A tryptophan on one helix of the target, a bacterial HipA N-terminal subdomain 1 domain-containing protein, marked the spot where a helix and the strands of a 90-residue minibinder converged. Every structure and outcome described here was computed, and none was confirmed by experiment.

Target sequence: MRKAAIYYKDFLAGILTETDDGDYTFQYDENFIAEHPKESISLTMPVQSKAYTEKRLFPFFEGLIPEGWLLDIASKNWKINPNDRMGLLLACCQNCIGAVSVQPIPNEDV

Starting binder: QHGREVSREEFYDLLGGPEAIYPLIRMQQRIRREERRDRERGREPRRRTFTEPYVDERGRRRRLTVENYRNRVRVVIDLENGDVYVLTLN

Predicted starting complex, target first:
């Protein structure tokens, strides 16, 4: 299980989770929903209280991952399998461009 | 453009750690945005050049330049001592 806190500008927007089964969930933060109900991270993911669930990484987050020549540099420099999209997101997007940043959350064995 | 062409492996060593990836990501996003804008306006492909400073993992100041035209990319590192290194990608 891998998780990231997703920030919109300086506000925590929600939590992205890759489950052990390889599914993905995105849950908007309760405070973000209350204070910024019209400021979604993407037009494809409107603010809502129900979690989003998909079998693959959401297209919005896929769009943050380097492609082409930069994907080659990133994967070889960090030796990450270029098919590991969550791994690339966590490694590459911590100081990401625009309004959104991705902050890895350490895994816990509880 | 007058730098020493180097291999991929040599260029990756010259980057001095993973911190260079963030300015490169920003420059790639700018290139994508401008390409999309040009397509929407019916413009022909143009050469694009972006430069950003960064500090590597050892605190050394560097400048990264990305030049893009069609499917060709040149990534340039300028060191403080004046040395310039180039990686060309297709």
């Amino acid at each position: 299980m891998r998780k990231a806190a997703i920030y919109y500008k300086d506000f925590l927007a929600g939590i992205l989770t890759e489950t052990d089964d390889g599914d993905y969930t995105f849950q908007y933060d309760e405070n973000f929903i209350a204070e910024h109900p019209k400021e979604s991270i993407s037009l494809t993911m409107p603010v809502q209280s129900k979690a989003y669930t998909e079998k693959r990484l959401f297209p919005f987050f896929e769009g943050l991952i380097p492609e082409g020549w930069l994907l080659d540099i990133a994967s070889k420099n960090w030796k990450i399998n270029p098919n590991d999209r969550m791994g690339l997101l966590l490694a590459c997007c911590q100081n990401c461009i625009g309004a959104v940043s991705v902050q890895p959350i350490p895994n816990e064995d509880v | 453009q007058h730098g020493r062409e180097v291999s991929r492996e040599e260029f990756y060593d010259l980057l001095g750690g993973p911190e260079a990836i963030y300015p490169l990501i920003r420059m790639q996003q700018r290139i994508r945005r401008e390409e999309r804008r040009d397509r929407e306006r019916g413009r022909e492909p143009r050469r694009r050049t972006f430069t950003e400073p960064y500090v590597d993992e050892r605190g050394r100041r560097r400048r990264l330049t990305v030049e893009n035209y069609r499917n060709r990319v040149r990534v340039v590192i300028d060191l403080e001592n004046g040395d310039v290194y180039v990686l060309t990608l297709n």

That tryptophan, W69, lay against binder L24, Q28, V66, V73, V75 and L89. The binder's second helix ran from target W78 past L70 and C92 to I97, and its R32 formed a salt bridge with target E67. Each mutant was compared with its parent, the best design up to that point.

## P18S and Y22R

Should the binder carry P18S and Y22R, the prediction ran, its affinity would hold about steady. On the second helix, proline had rested on target W78 and tyrosine on N95. Serine only grazed target N77, and arginine brushed A91, C92 and Q94. The old contacts seemed replaceable, but the starting design remained the parent.

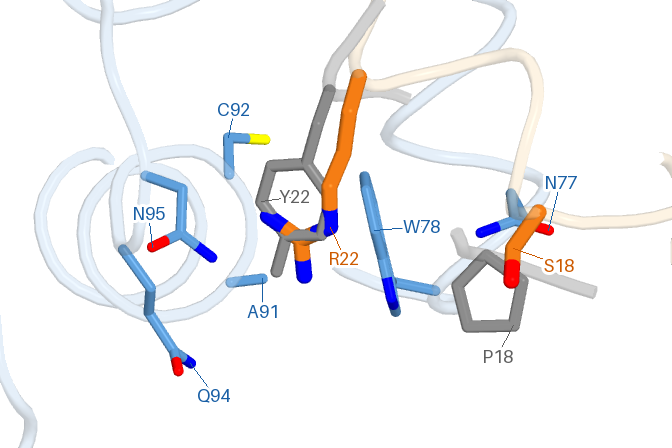
Y22R and P18S near target W78 and N95, with old side chains gray, new ones orange and target residues blue. The close-ups each come from a single predicted structure, whose polar contacts are dashed; the text goes by what most predictions agree on, which may be fewer bonds.

## Y22R, V75F and V76I

What Y22R, V75F and V76I did was boost predicted binding greatly. Arginine left target N95 to lie against W78 and hydrogen-bond to the A91 backbone. On the binder's third strand, F75 offered target W69 a broader, aromatic surface than valine had, while position 76 still made no lasting contact. Binder R8 and F11 also reached W69. Fuller enclosure of the tryptophan may have helped, though no swap was isolated. This mutant became the parent.

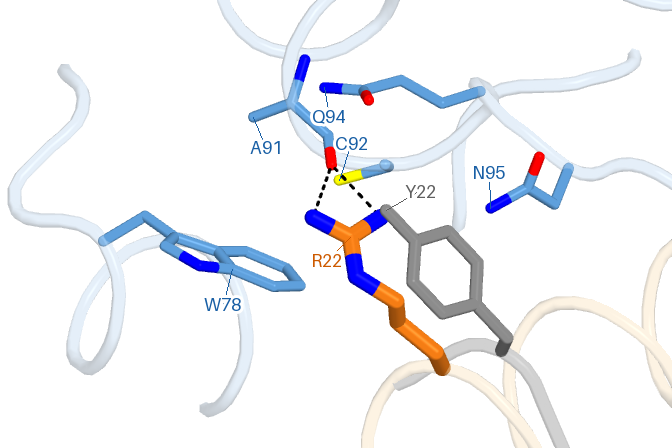
Y22R beside target W78, A91 and N95.

## R8I and F75V

The R8I and F75V mutant was expected to bind far more weakly than the parent. Isoleucine on the first helix scarcely reached target W69, where arginine had packed. Valine still touched the ring, but binder F11 and L87 lost it. A thinner covering of W69 plausibly explained the decline.

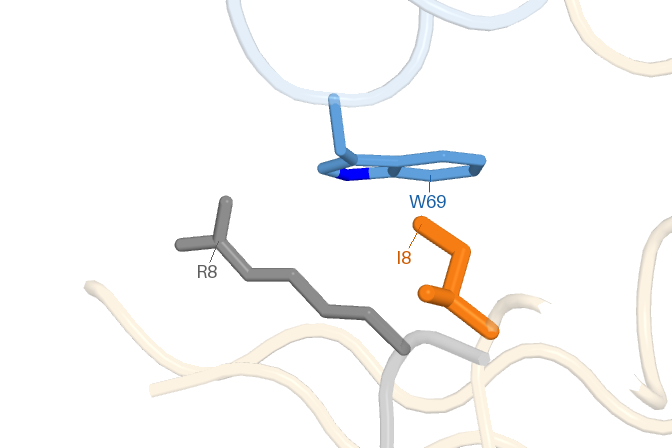
R8I beside target W69.

## I25E, R32P and R36K

With I25E, R32P and R36K, computed affinity fell steeply, and the binder could not be placed reliably. Binder I25 had nestled among target P66, L70, W78 and C92, while R32 had bonded to target E67 and the G63 and I65 backbone. Binder R36 had no stable partner. Burying a charge could have been costly, as could a proline that removed those bonds and strained the helix.

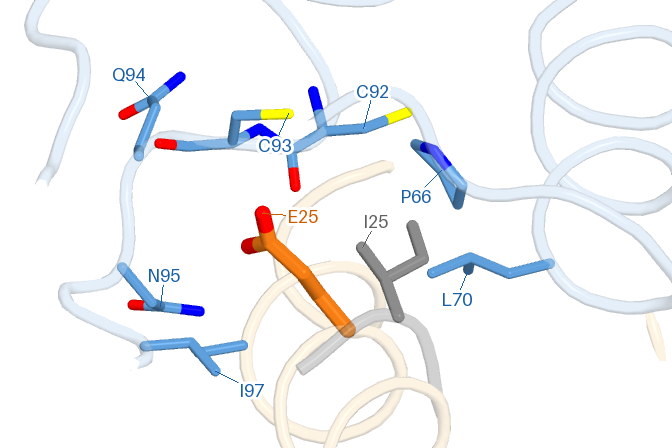
I25E among target P66, L70 and C92.

## I21S and R32N

What I21S and R32N did was sharply reduce predicted binding, leaving no trustworthy arrangement of the complex. Binder I21 had lain against target I73, A74, N77 and W78, a patch that a small, polar serine would cover poorly. Asparagine lacked the reach and charge that arginine had brought to target E67. Either loss may have mattered.

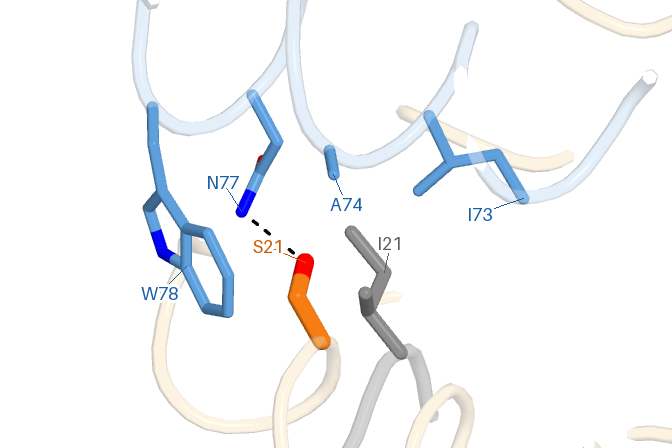
I21S near target I73, A74, N77 and W78.

## Q28F and Q29L

The Q28F and Q29L mutant was predicted to bind more weakly than the parent. Phenylalanine kept the contact with target L70 and added P66. Leucine touched target L64 and C93 but could not reproduce glutamine's hydrogen bond to the L64 backbone, and binder R32 lost its bond to target I65. Added nonpolar surface apparently did not repay the lost polar interactions.

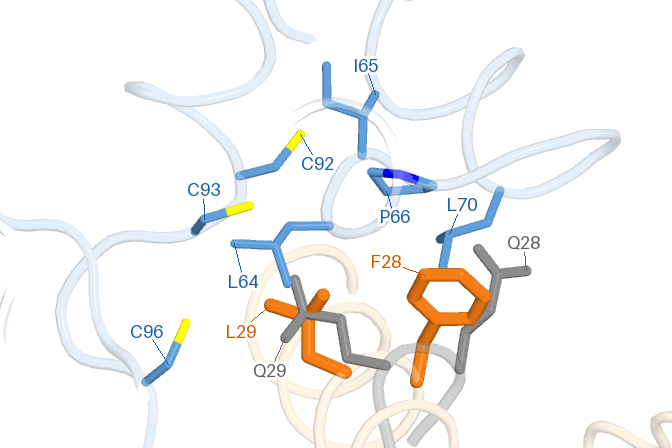
Q29L and Q28F near target L64, P66, L70 and C93.

## R22Y and F75V

When the binder carried R22Y and F75V, its modelled affinity dropped far below the parent's. Tyrosine lost arginine's hydrogen bond to target A91, and although valine still met target W69, binder R8 and F11 no longer did. Only V76I distinguished this mutant from the start, so that swap alone could not account for the earlier gain.

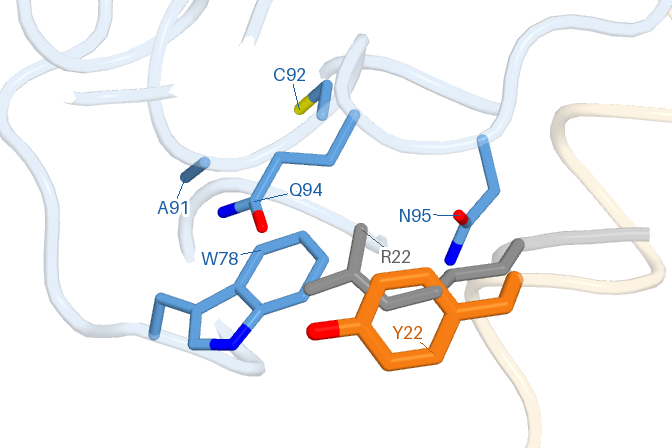
R22Y beside target W78, A91 and N95.

## R8L and R22F

The effect of R8L and R22F was to cut predicted binding severely. Leucine gave up the contact with target W69, as did binder F11 and L87. Phenylalanine settled on target C92 in place of arginine's contacts with W78 and A91. In this pose, at least one of the arginines appeared to be valuable.

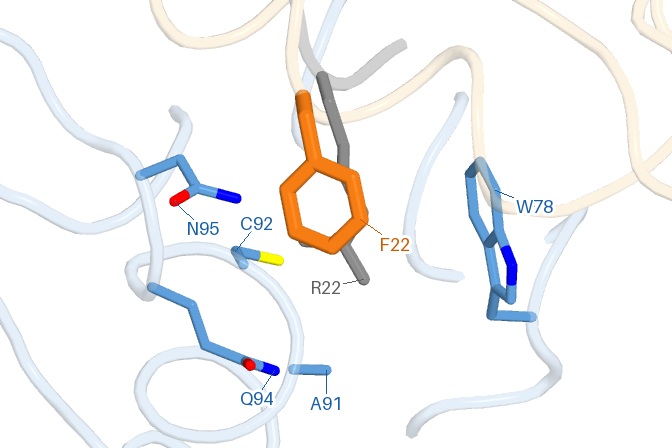
R22F near target W78, A91 and C92.

## R22V and L89W

The R22V and L89W mutant was expected to show much weaker binding than the parent. Valine touched target N95 instead of W78 and A91, while the tryptophan on the fourth strand met target D72 as well as W69. The binder shifted, and its R8 and F11 left W69. The lost hydrogen bond or the added bulk may have unsettled it.

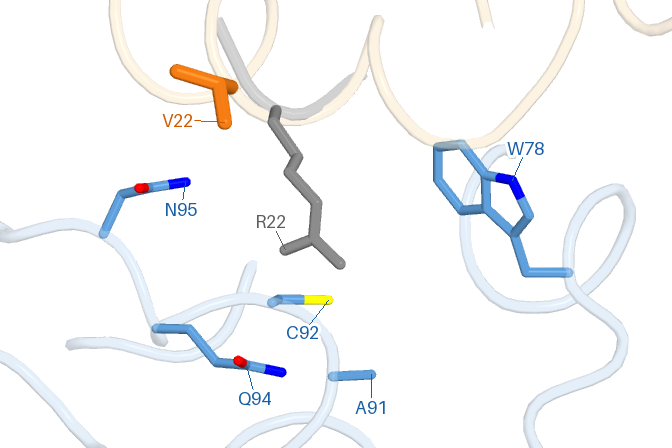
R22V beside target W78, A91 and N95.

## R8L, R22F and R30E

With R8L, R22F and R30E in place, predicted affinity fell heavily, and no dependable pose emerged. Binder R30 had leaned on target I97. The other two swaps had already been damaging but had still allowed a defined complex, so glutamate at this position probably added to the harm.

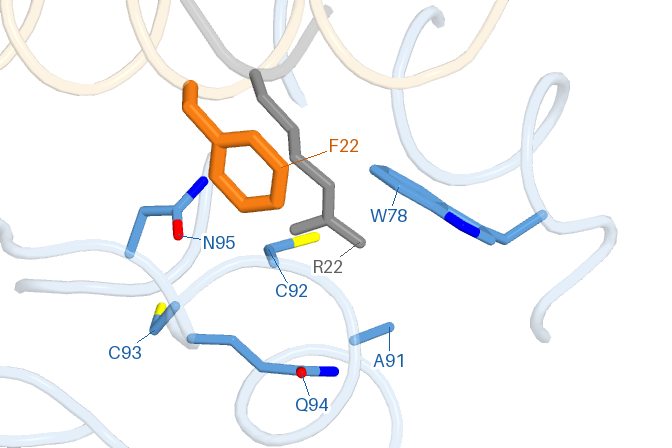
R22F near target W78 and the stretch from A91 to N95.

## R22E and E52W

What R22E and E52W did was greatly reduce computed binding. Glutamate could not donate arginine's hydrogen bond to the target A91 backbone, and tryptophan added bulk on the first strand, where binder E52 had only skimmed target I97. The complex was too uncertain for new contacts to explain the result.

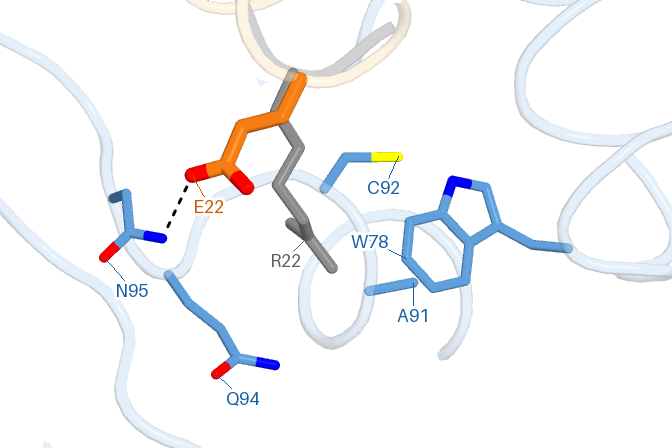
R22E beside target W78, A91 and C92.

## P18D and I25T

The P18D and I25T mutant was predicted to bind more strongly than the parent. Aspartate lay against target W78, whereas proline had only brushed N77, and the smaller threonine kept just target C92 from isoleucine's partners. The binder shifted: its G17 backbone hydrogen-bonded to target W78 and its A20 packed there, while its R8 and F11 left target W69. A closer fit around W78 seemingly outweighed the losses. Both swaps were carried forward.

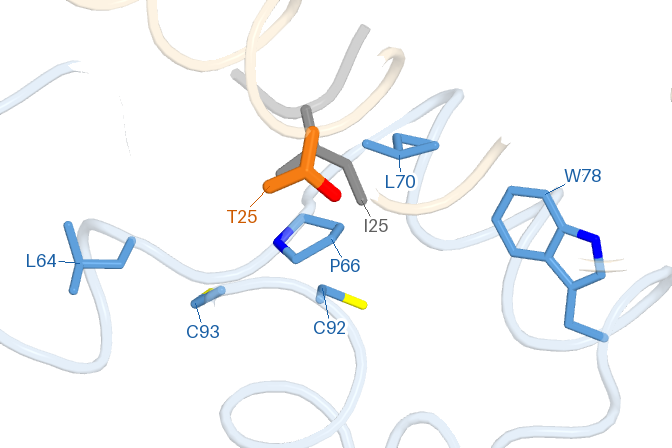
I25T among target P66, L70, W78 and C92.

## R26K, I31S and L89K

Should the binder carry R26K, I31S and L89K, its affinity was expected to fall. Lysine at position 26 kept target I97 but lost arginine's packing and backbone hydrogen bond at N95, and serine gave up a faint touch on target W69. Binder K89 gained a salt bridge with target D72, which evidently was not enough to compensate.

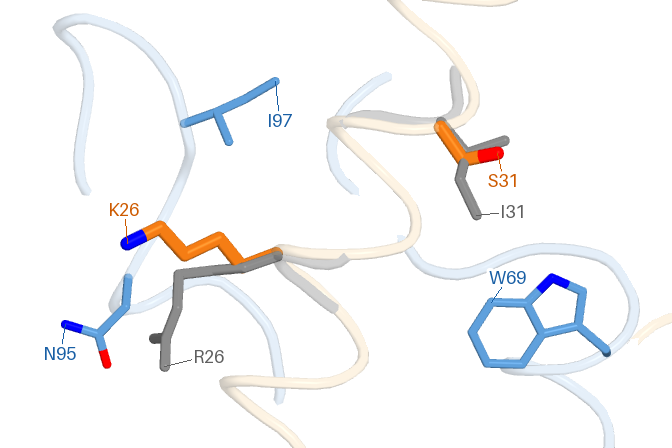
R26K and I31S near target W69, N95 and I97.

## R8L and R22F revisited

What R8L and R22F did in this parent was boost predicted binding. Since the shift, binder R8 had sat near the like charge of target K76, and binder R22 had only grazed target A91 and C92. Leucine removed that charge without making a lasting contact, and phenylalanine packed against target Q94. The once damaging pair probably helped because the arginines had already lost their useful contacts. This mutant became the parent.

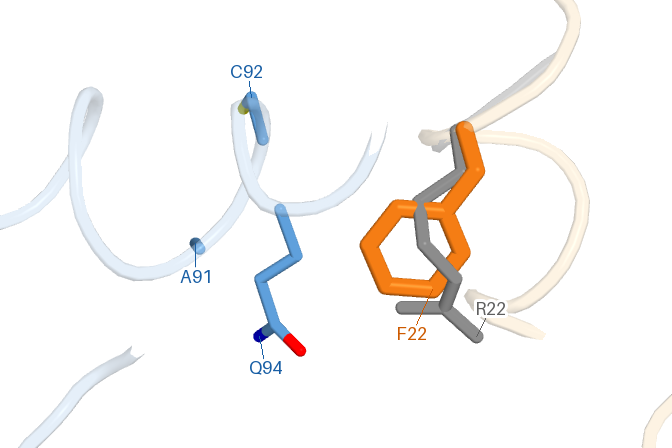
R22F beside target A91, C92 and Q94.

## Q29M, R30A and F75I

The Q29M, R30A and F75I mutant was modelled as binding far more weakly than the parent. Methionine could not keep glutamine's hydrogen bonds to the backbone of target L64 and I97. Alanine lost touch with I97, as did binder R26 and R33. Isoleucine met target W69 but, unlike phenylalanine, missed I73. Any of these losses could have contributed.

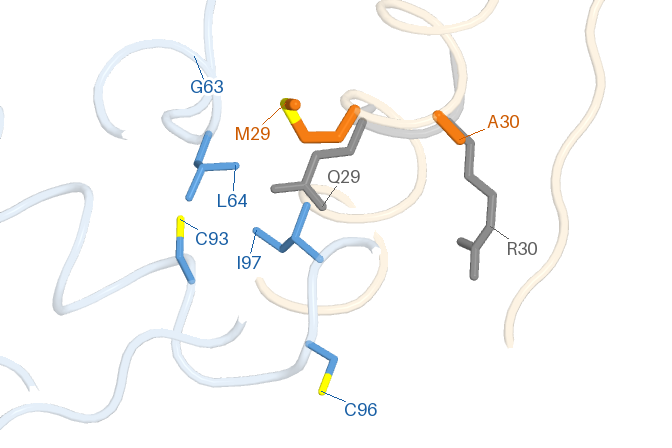
Q29M and R30A near target G63, L64, C96 and I97.

## Q28E and R30M

With Q28E and R30M, predicted affinity fell sharply. Glutamate preserved glutamine's hydrogen bond to the target E67 backbone but placed a negative charge beside that acidic residue. Methionine rested on target I97 as arginine had, which made repulsion the likelier cause, though the swaps were not separated.

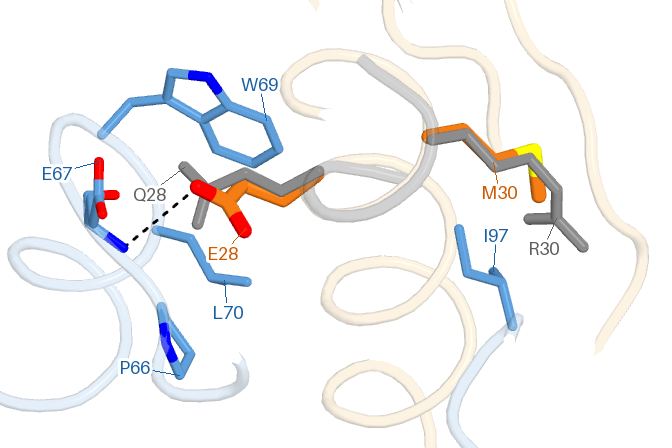
Q28E and R30M near target E67, W69, L70 and I97.

## The resulting design and the target's preferences

The best design arose when R8L and R22F were revisited. It differed from the start by R8L, P18D, Y22F, I25T, V75F and V76I, and was predicted to bind far better, with a confidently modelled interface.

Final binder: QHGREVSLEEFYDLLGGDEAIFPLTRMQQRIRREERRDRERGREPRRRTFTEPYVDERGRRRRLTVENYRNRVRFIIDLENGDVYVLTLN

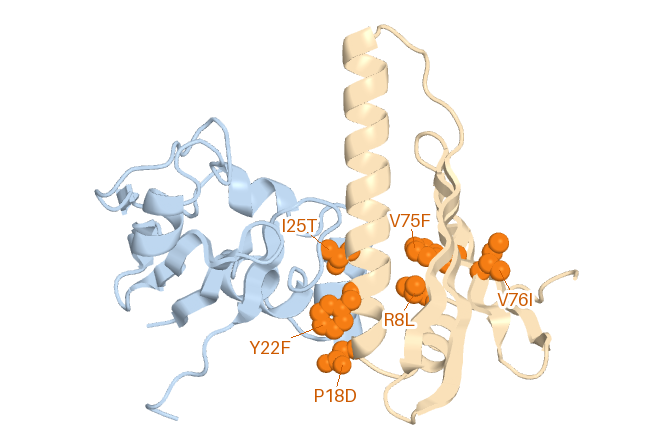
The final complex, with the target pale blue, the binder pale orange and side chains that differ from the start as orange spheres.

The predictions favored a binder that fitted against both target tryptophans. W69 took nonpolar cover from binder L24, V66, V73 and an aromatic F75, while W78 met binder D18, A20, I21 and the G17 backbone. Alongside D18, a small threonine at binder position 25 suited target C92, and in that pose leucine at 8 with phenylalanine at 22 was preferred to the arginines.

The predictions also favored long polar side chains that could hydrogen-bond to the target's backbone: glutamine at binder positions 28 and 29, and arginine at 26 and 32, the latter also pairing with target E67. Judging from swaps made in combination, the things to avoid were trading those bonds for nonpolar contact, shrinking binder I21, putting proline within the second helix, and placing glutamate at binder positions 22, 25, 28 or 30.